Q: How does a nanobody grip a surface where greasy side chains lie among charged ones? It has to cover the former without leaving the latter buried and unpaired. The target here is the putative adenylyl cyclase CyaB.

Target sequence: MARNVEIKARVDSLAVLEPLAAALSGQEPVSLEQDDTFFTCTHGRLKLRAFADGTGELIFYRRADEAGPKESFYSISPTDAPDTLRETLTLAYGAIGRVKKHRVVFMAGRTRIHLDRVEGLGEFLELEVVLRDGESADAGYEEARTLMSSLGVAPTQLVPGAYLDLLAGTARA

Starting nanobody: QLQLVESGGGLVQAGGSMRLSCAASRNLRLYTLGWHRQAPGKQRELVAKISLGRTSYADSVKGRFTISRDNTKNTVYLQMNSLKVEDTAVYYCAAESIRSFLDYWGQGTQVTVSS

Here is the predicted structure of the unmutated complex.
Amino acid sequence: MARNVEIKARVDSLAVLEPLAAALSGQEPVSLEQDDTFFTCTHGRLKLRAFADGTGELIFYRRADEAGPKESFYSISPTDAPDTLRETLTLAYGAIGRVKKHRVVFMAGRTRIHLDRVEGLGEFLELEVVLRDGESADAGYEEARTLMSSLGVAPTQLVPGAYLDLLAGTARA
Amino acid sequence: QLQLVESGGGLVQAGGSMRLSCAASRNLRLYTLGWHRQAPGKQRELVAKISLGRTSYADSVKGRFTISRDNTKNTVYLQMNSLKVEDTAVYYCAAESIRSFLDYWGQGTQVTVSS
């Protein structure tokens, strides 16, 4: 099981952020398509992430639903059969939503800088600082805040919750 | 599921050289690759890491060890030069998925440096 410190920010333009993320990373980015199905879960969030290559990951995670840097706890089980797993879990627990996005990942040391274009929502930045075993989250919080400043991201841009929650807000009558 | 198999370990004299190989069962393009080592009675330590052309090294091996990859052979290498007795350890190949936080590890290969 793993821990990280995360932030999510709404941004006006990923094009402005891309050169800044590239400079912080110094590496070629990776482009991903992610198709996340969320299921009913009483102890946290449960999602199945399908990738374009036909593989997937079943992801359990728990984190505070507040804005700002926050610690996330997660456990991941890979699958080579995401479509049938999605069907099975939908029957067993019910699907509560689906989030599709294009993600560009810049690796900057132990931090993943995610530039996200989320279908139905717009453009976002995510930072994920991977914590070492037994490390206090405080160092991760400071690292996240430093990177926010370097990327020109103000605290007022930070959003709570998952993309799923944001989509539910826009879709409600 | 990614599988990693190390080879190239063995016995070598101090001052000598050795090349470790790590064969992967799948393309390595979406992974940060590394070599770790664990000496008897010590904690496992990162030795070298490579991600899309950027490399980094532990201070104890800088200038002596070189990590590289061959994407056509799905293989990552550790070239070890000017070997010292303190380099004696089990060396592990590791891959961290760029798209997730999953880590994959080989079973290790023993490197023994004799004086």

A: The starting design uses its CDR3 loop: Ile98, Phe101 and Leu102 cover hydrophobic patches, while Glu96 and Arg99 pair with target Arg112 and Asp53. All structures and binding changes here are computed, and none is confirmed by measurement. Numbering runs sequentially along each chain, without an antibody scheme. Each step makes replacements in the template, the best binder so far, and is judged against it.

Q: The first step changes Arg54 to Asn, Phe101 to Glu and Tyr104 to Asp. Arg54 touches target Gln27, Phe101 lies against target Tyr74, Arg112, Glu128 and Val130, and Tyr104 grazes target Pro78. Would the binder hold more firmly?

A: No, far less firmly in the prediction, with no reliable pose. Putting a carboxylate in a partly hydrophobic site near target Glu128 may contribute.

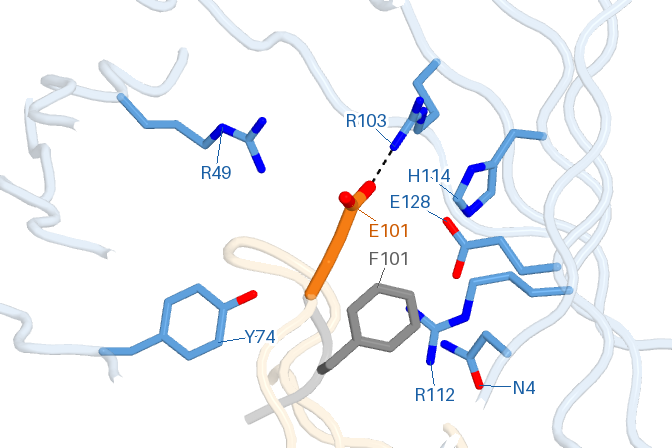
Phe101 to Glu, with the old side chain gray, the new one orange, and target residues including Tyr74, Arg112 and Glu128 blue. The close-ups each come from a single predicted structure, whose polar contacts are dashed; the text goes by what most predictions agree on, which may be fewer bonds.

Q: Ser51 hydrogen-bonds to target Gln27, Arg99 pairs with target Asp53, and Leu102 covers target Ile76 and Pro78. Do Ser51 to Asn, Arg99 to Tyr and Leu102 to Val keep, gain or lose binding?

A: A large loss is expected. The binder's placement is uncertain, but tyrosine cannot supply arginine's salt bridge, which may matter.

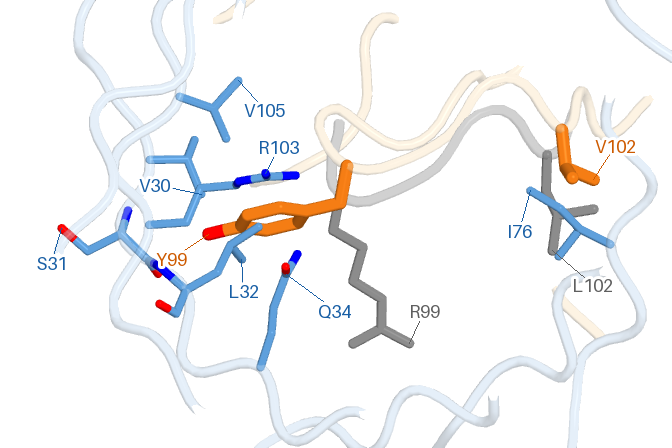
Arg99 to Tyr and Leu102 to Val, overlaid on the template's pose near target Leu32 and Ile76.

Q: Suppose we change Thr32 to Ser, Ser51 to Arg, Arg54 to Glu and Ser100 to Arg. Thr32 has no steady partner, Ser51 and Arg54 meet target Gln27, and Ser100 hydrogen-bonds to target Glu57 and Arg112. What happens?

A: Predicted binding decreases sharply, and no clear pose emerges. Arginine at 100 might crowd and repel target Arg112.

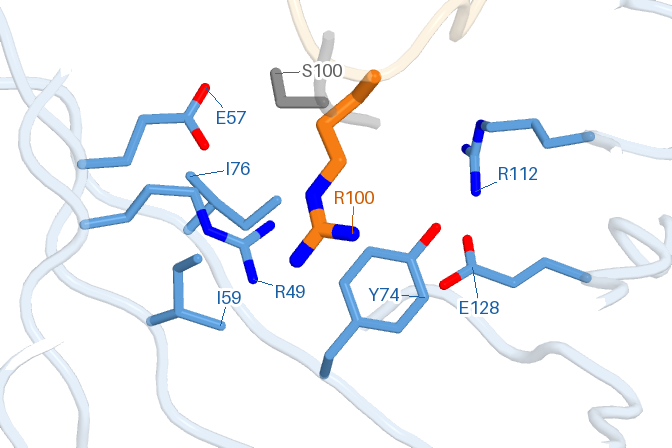
Ser100 to Arg beside target Glu57 and Arg112.

Q: Do Ser51 to Gly, Ile98 to Leu and Arg99 to Lys weaken binding? Ser51 bonds to target Gln27, Ile98 nestles among target Val30, Val105 and Met107, and Arg99 meets target Leu32, Phe51, Asp53 and Thr55.

A: Yes, modelled binding is weaker. Lys99 keeps arginine's partners, but Leu98 loses target Val105, and Gly51 and Arg54 both lose target Gln27. Those gaps may explain the decline.

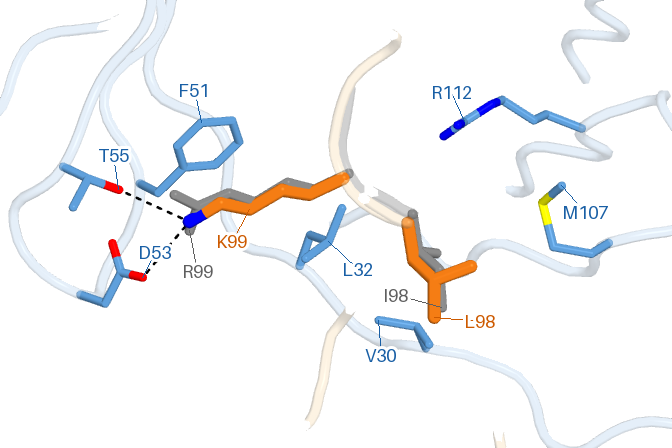
Arg99 to Lys and Ile98 to Leu near target Val30, Asp53 and Met107.

Q: Would Thr32 to Ser, Arg54 to Ser, Ser97 to Asp and Leu102 to Ile give a firmer hold? Apart from unpartnered Thr32, these residues touch target Gln27, Arg112 and Ile76, respectively.

A: No, the computed hold is much looser. Without a dependable pose, the contacts cannot say why.

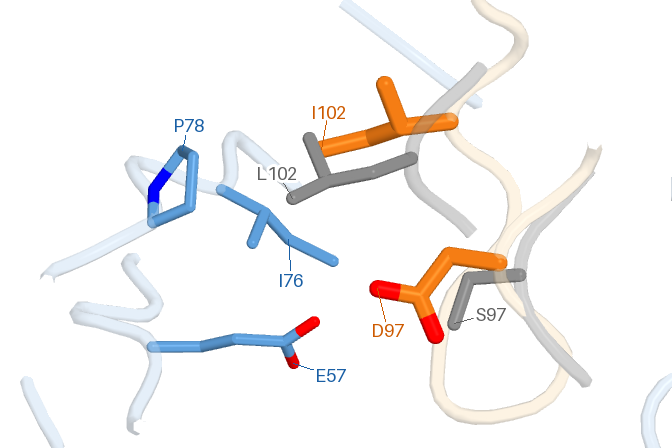
Leu102 to Ile and Ser97 to Asp with target Glu57, Ile76 and Pro78.

Q: Arg26 pairs with target Asp80, Ser51 and Ser100 bond to target Gln27 and Glu57, and Tyr104 brushes target Pro78. Is binding kept, gained or lost with Arg26 to Tyr, Ser51 to Ile, Ser100 to Asn and Tyr104 to Pro?

A: Much is predicted to be lost, and the pose is unresolved. Removing a salt bridge while enlarging residue 100 could be responsible.

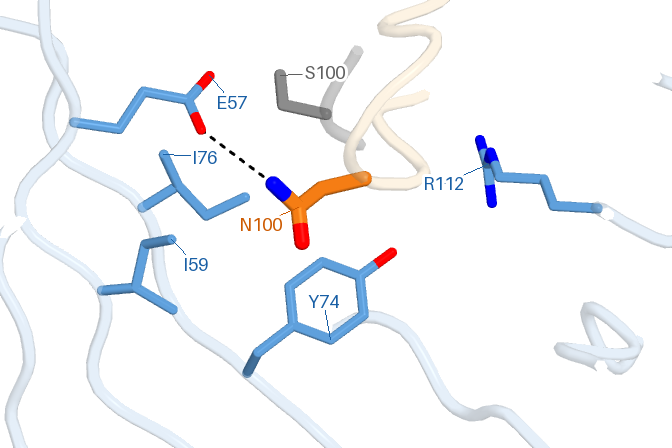
Ser100 to Asn near target Glu57, Ile76 and Arg112.

Q: What follows from Ser51 to Ile, Leu52 to Tyr, Ser97 to Glu and Ile98 to Leu? The serines bond to target Gln27 and Arg112, respectively, and the other two touch target Val30.

A: Computed binding drops steeply, with no trustworthy pose. Leu98 also appears in an earlier loss, though never alone.

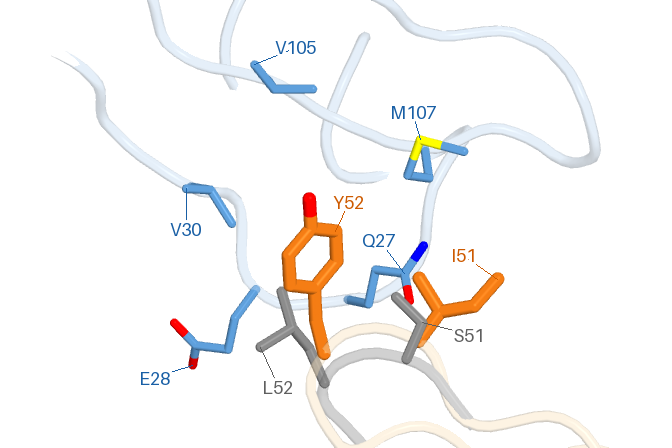
Leu52 to Tyr and Ser51 to Ile beside target Gln27, Glu28 and Val30.

Q: Do Ser51 to Thr, Ser97 to Ala and Leu102 to Lys weaken binding? The original residues contact target Gln27, Arg112 and Ile76, respectively.

A: Yes, greatly, according to the prediction. The new contacts are uncertain, but a charged lysine plausibly suits leucine's hydrophobic patch poorly.

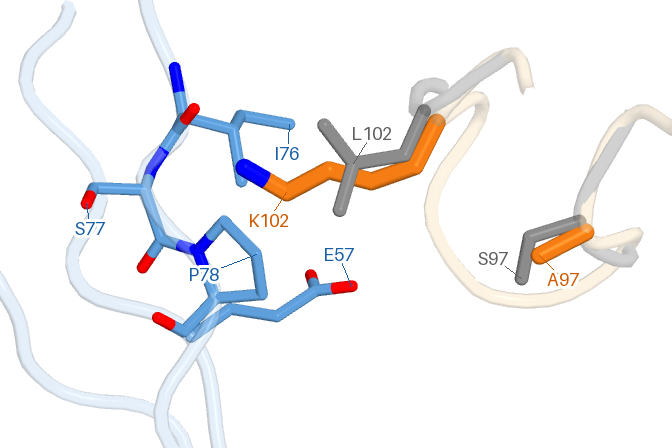
Leu102 to Lys and Ser97 to Ala, overlaid on the template's pose near target Ile76 and Pro78.

Q: Binder Leu30 rests on target Val30, while Ser51 and Ser100 bond to target Gln27 and Glu57. Would Leu30 to Val, Ser51 to Asp and Ser100 to Ile tighten the grip?

A: No, the predicted grip is far weaker, without a settled pose. One possible cause is that isoleucine has no hydroxyl to offer target Glu57.

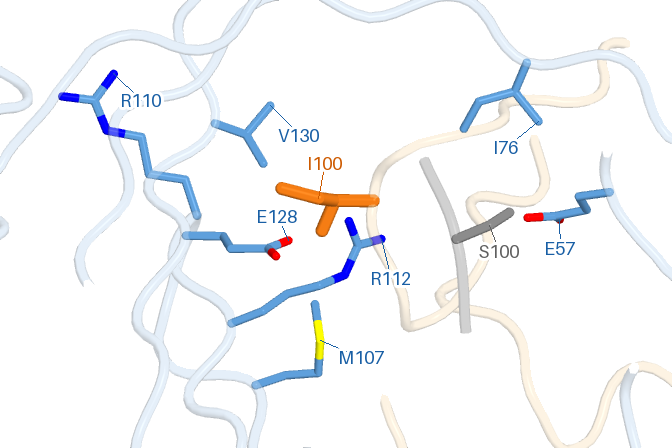
Ser100 to Ile, overlaid on the template's pose near target Glu57 and Arg112.

Q: Should Leu30 to Asn, Ser100 to Ile and Leu102 to Trp keep, gain or lose binding? Their present target partners include Val30, Glu57 and Ile76, respectively.

A: A heavy loss is expected, with the binder's position in doubt. The hydroxyl again disappears, and two bulkier side chains may crowd CDR3.

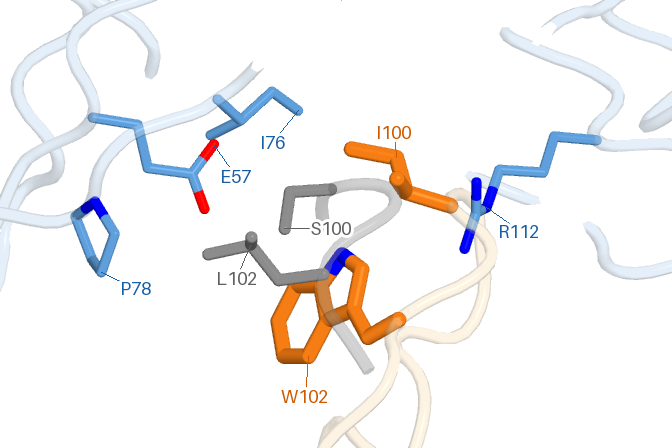
Ser100 to Ile and Leu102 to Trp, overlaid on the template's pose near target Glu57, Ile76 and Pro78.

Q: Take Glu96 to Asp, Ser97 to Asp and Arg99 to Trp. Glu96 and Ser97 hold target Arg112, and Arg99 holds target Asp53. What happens to binding?

A: It decreases greatly in the model, which finds no convincing pose. Tryptophan removes one salt bridge, and the shorter Asp96 may strain the other.

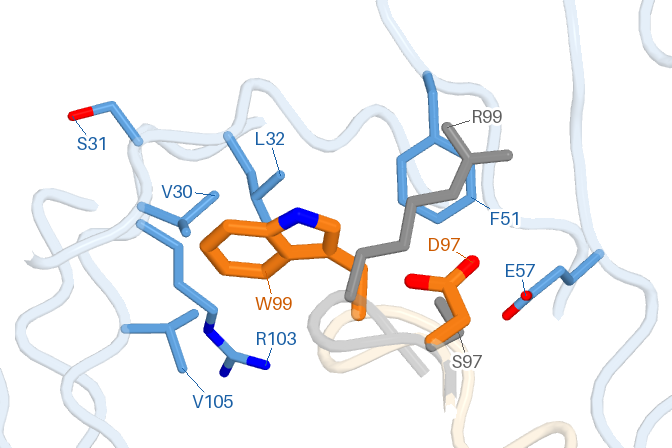
Arg99 to Trp and Ser97 to Asp, overlaid on the template's pose near target Leu32, Phe51 and Glu57.

Q: Leu52 and Ile98 touch target Val30, and Ser100 bonds to target Glu57. Do Leu52 to Arg, Ile98 to Phe and Ser100 to His weaken binding?

A: Yes, the predicted weakening is severe. No pose is secure, but two rings may simply not fit there in CDR3.

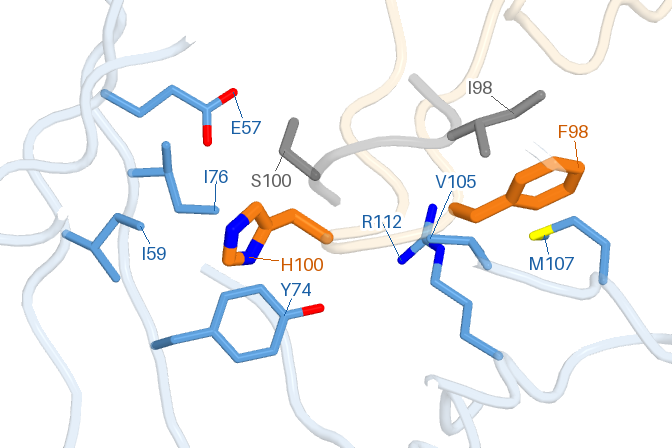
Ile98 to Phe and Ser100 to His, overlaid on the template's pose near target Glu57, Val105 and Met107.

Q: Would Arg26 to Leu, Glu96 to Asp and Leu102 to Val hold the target more firmly? Arg26 and Glu96 form salt bridges with target Asp80 and Arg112, and Leu102 covers target Ile76.

A: No, much less firmly as modelled, and in no definite orientation. Losing a charge pair while shortening two contact residues may add up.

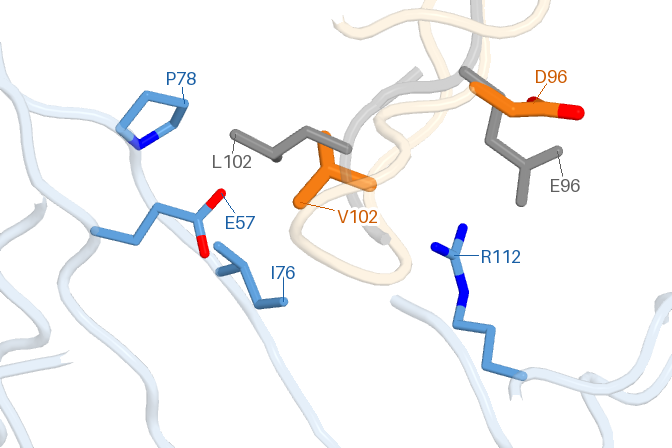
Leu102 to Val and Glu96 to Asp with target Ile76, Pro78 and Arg112.

Q: Is binding kept, gained or lost with Arg26 to His, Arg54 to Lys, Arg99 to Ala and Phe101 to Asn? In that order, they currently touch target Asp80, Gln27, Asp53 and Tyr74.

A: A major loss is predicted. The contacts are unclear, though giving up two salt-bridging arginines and an aromatic ring is probably costly.

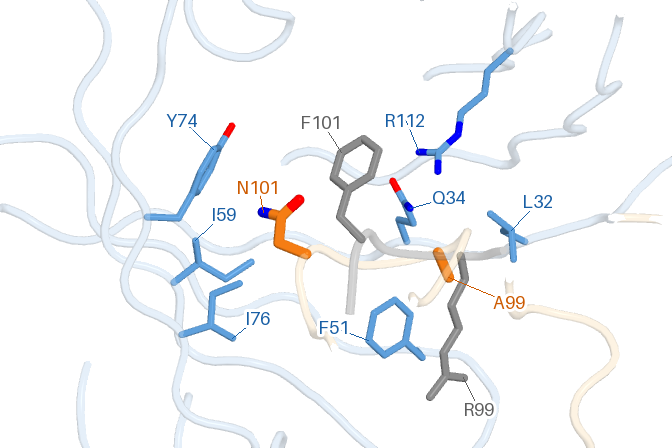
Phe101 to Asn and Arg99 to Ala near target Leu32, Phe51 and Tyr74.

Q: Suppose we change Ser51 to Leu, Phe101 to Pro and Asp103 to Thr. Ser51 bonds to target Gln27, Phe101 touches target Asn4, Tyr74, Arg112, Glu128 and Val130, and Asp103 has no steady partner. What happens?

A: Predicted binding increases, and this becomes the template. Leu51 lies against target Gln27 and Met107. Pro101 gives up target Asn4 and Glu128 but adds Ile76, while Thr103 stays unpartnered. Leucine may add hydrophobic contact and proline may stiffen the loop, but their effects cannot be separated.

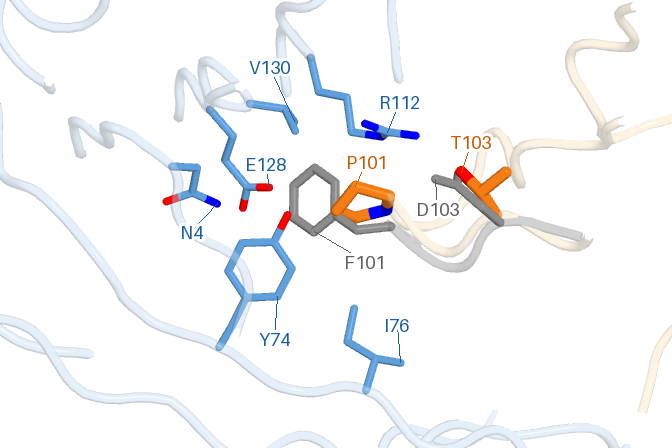
Phe101 to Pro and Asp103 to Thr with target Tyr74, Ile76 and Val130.

Q: Do Glu96 to Ile, Arg99 to Met and Pro101 to Met weaken binding? Glu96 and Arg99 pair with target Arg112 and Asp53, and Pro101 rests on target Tyr74 and Ile76.

A: Yes, computed binding is far weaker, with no reliable pose. Hydrophobic replacements probably leave both target charges without their binder partners.

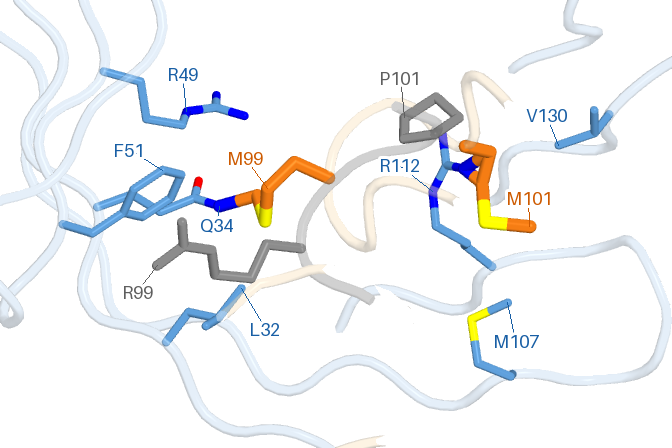
Arg99 to Met and Pro101 to Met near target Phe51, Arg112 and Val130.

Q: Would Gly53 to Ser, Arg54 to Thr and Ile98 to Val give a firmer hold? Gly53 has no lasting contact, Arg54 touches target Gln27, and Ile98 now covers target Val30 and Met107.

A: Yes, the predicted hold is firmer, so all three enter the template. Ser53 gains side-chain and backbone hydrogen bonds with target Glu28, and Thr54 still touches target Gln27. Val98 meets target Val30 and Val105, keeping the backbone bond to target Arg112. The added hydrogen bonds are a plausible, unisolated cause.

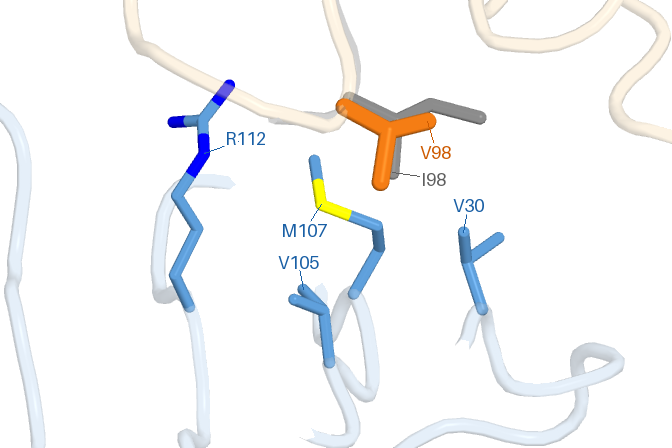
Ile98 to Val among target Val30, Val105, Met107 and Arg112.

Q: Leu30 touches target Val30, Leu52 now touches target Glu28, and Thr32 and Ser56 lack steady partners. Do Leu30 to Tyr, Thr32 to Leu, Leu52 to Lys and Ser56 to Asn keep, gain or lose binding?

A: A gain is expected, and all four are kept. Tyr30 spans target Val30 and Leu32, while binder Leu32 only grazes target Gln27 and Met107. Lys52 stays against target Glu28 and hydrogen-bonds to the backbone of target Pro29, and Asn56 bonds to target Gln27. Elsewhere, Thr54 gains bonds to target Glu28 and Leu51 reaches target Val30, though Pro101 loses target Arg112. A richer hydrogen-bond network along this target loop may underlie the gain.

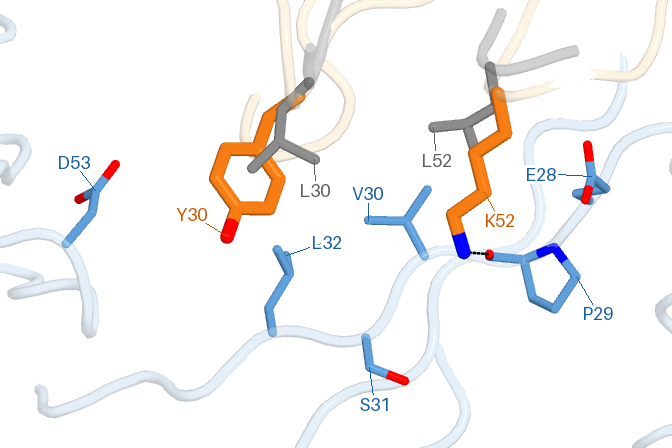
Leu52 to Lys and Leu30 to Tyr beside target Glu28, Pro29, Val30 and Leu32.

Q: Which design is best overall?

A: This last template, which has a confidently modelled interface and is predicted to bind far better than the start.

Final sequence: QLQLVESGGGLVQAGGSMRLSCAASRNLRYYLLGWHRQAPGKQRELVAKILKSTTNYADSVKGRFTISRDNTKNTVYLQMNSLKVEDTAVYYCAAESVRSPLTYWGQGTQVTVSS

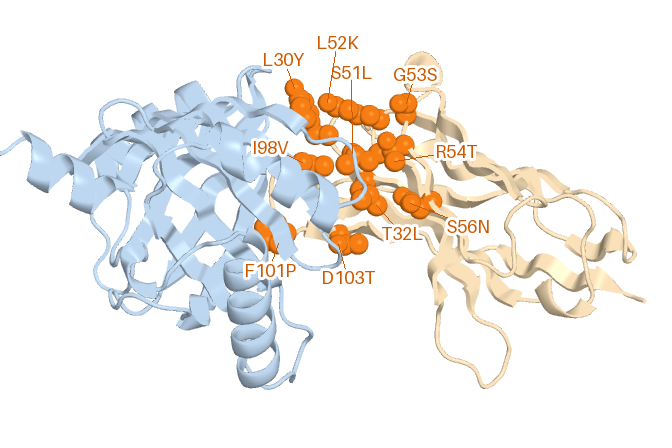
The final complex, with the target pale blue, the binder pale orange and side chains that differ from the start as orange spheres.

Q: What does this target want from a binder?

A: The predictions favor a CDR3 that matches the target's charges: acidic Glu96 for target Arg112, basic Arg99 for target Asp53, and the small hydroxyl of Ser100 for target Glu57. Among these, modestly sized hydrophobic residues cover the strands, with Val98 on target Val30, Val105 and Met107, and Pro101 and Leu102 around target Ile76. In CDR1, Arg26 pairs with target Asp80, and the Tyr30 ring covers target Val30 and Leu32.

In CDR2, they favor hydrophobic Leu51 followed by hydrogen-bonding residues at 52, 53, 54 and 56, facing the target loop from Gln27 to Pro29.

They disfavor variants that remove the salt bridges, enlarge Ser100, or put charges at 97, 101 or 102. Because every step combines replacements, each single-position preference remains an inference.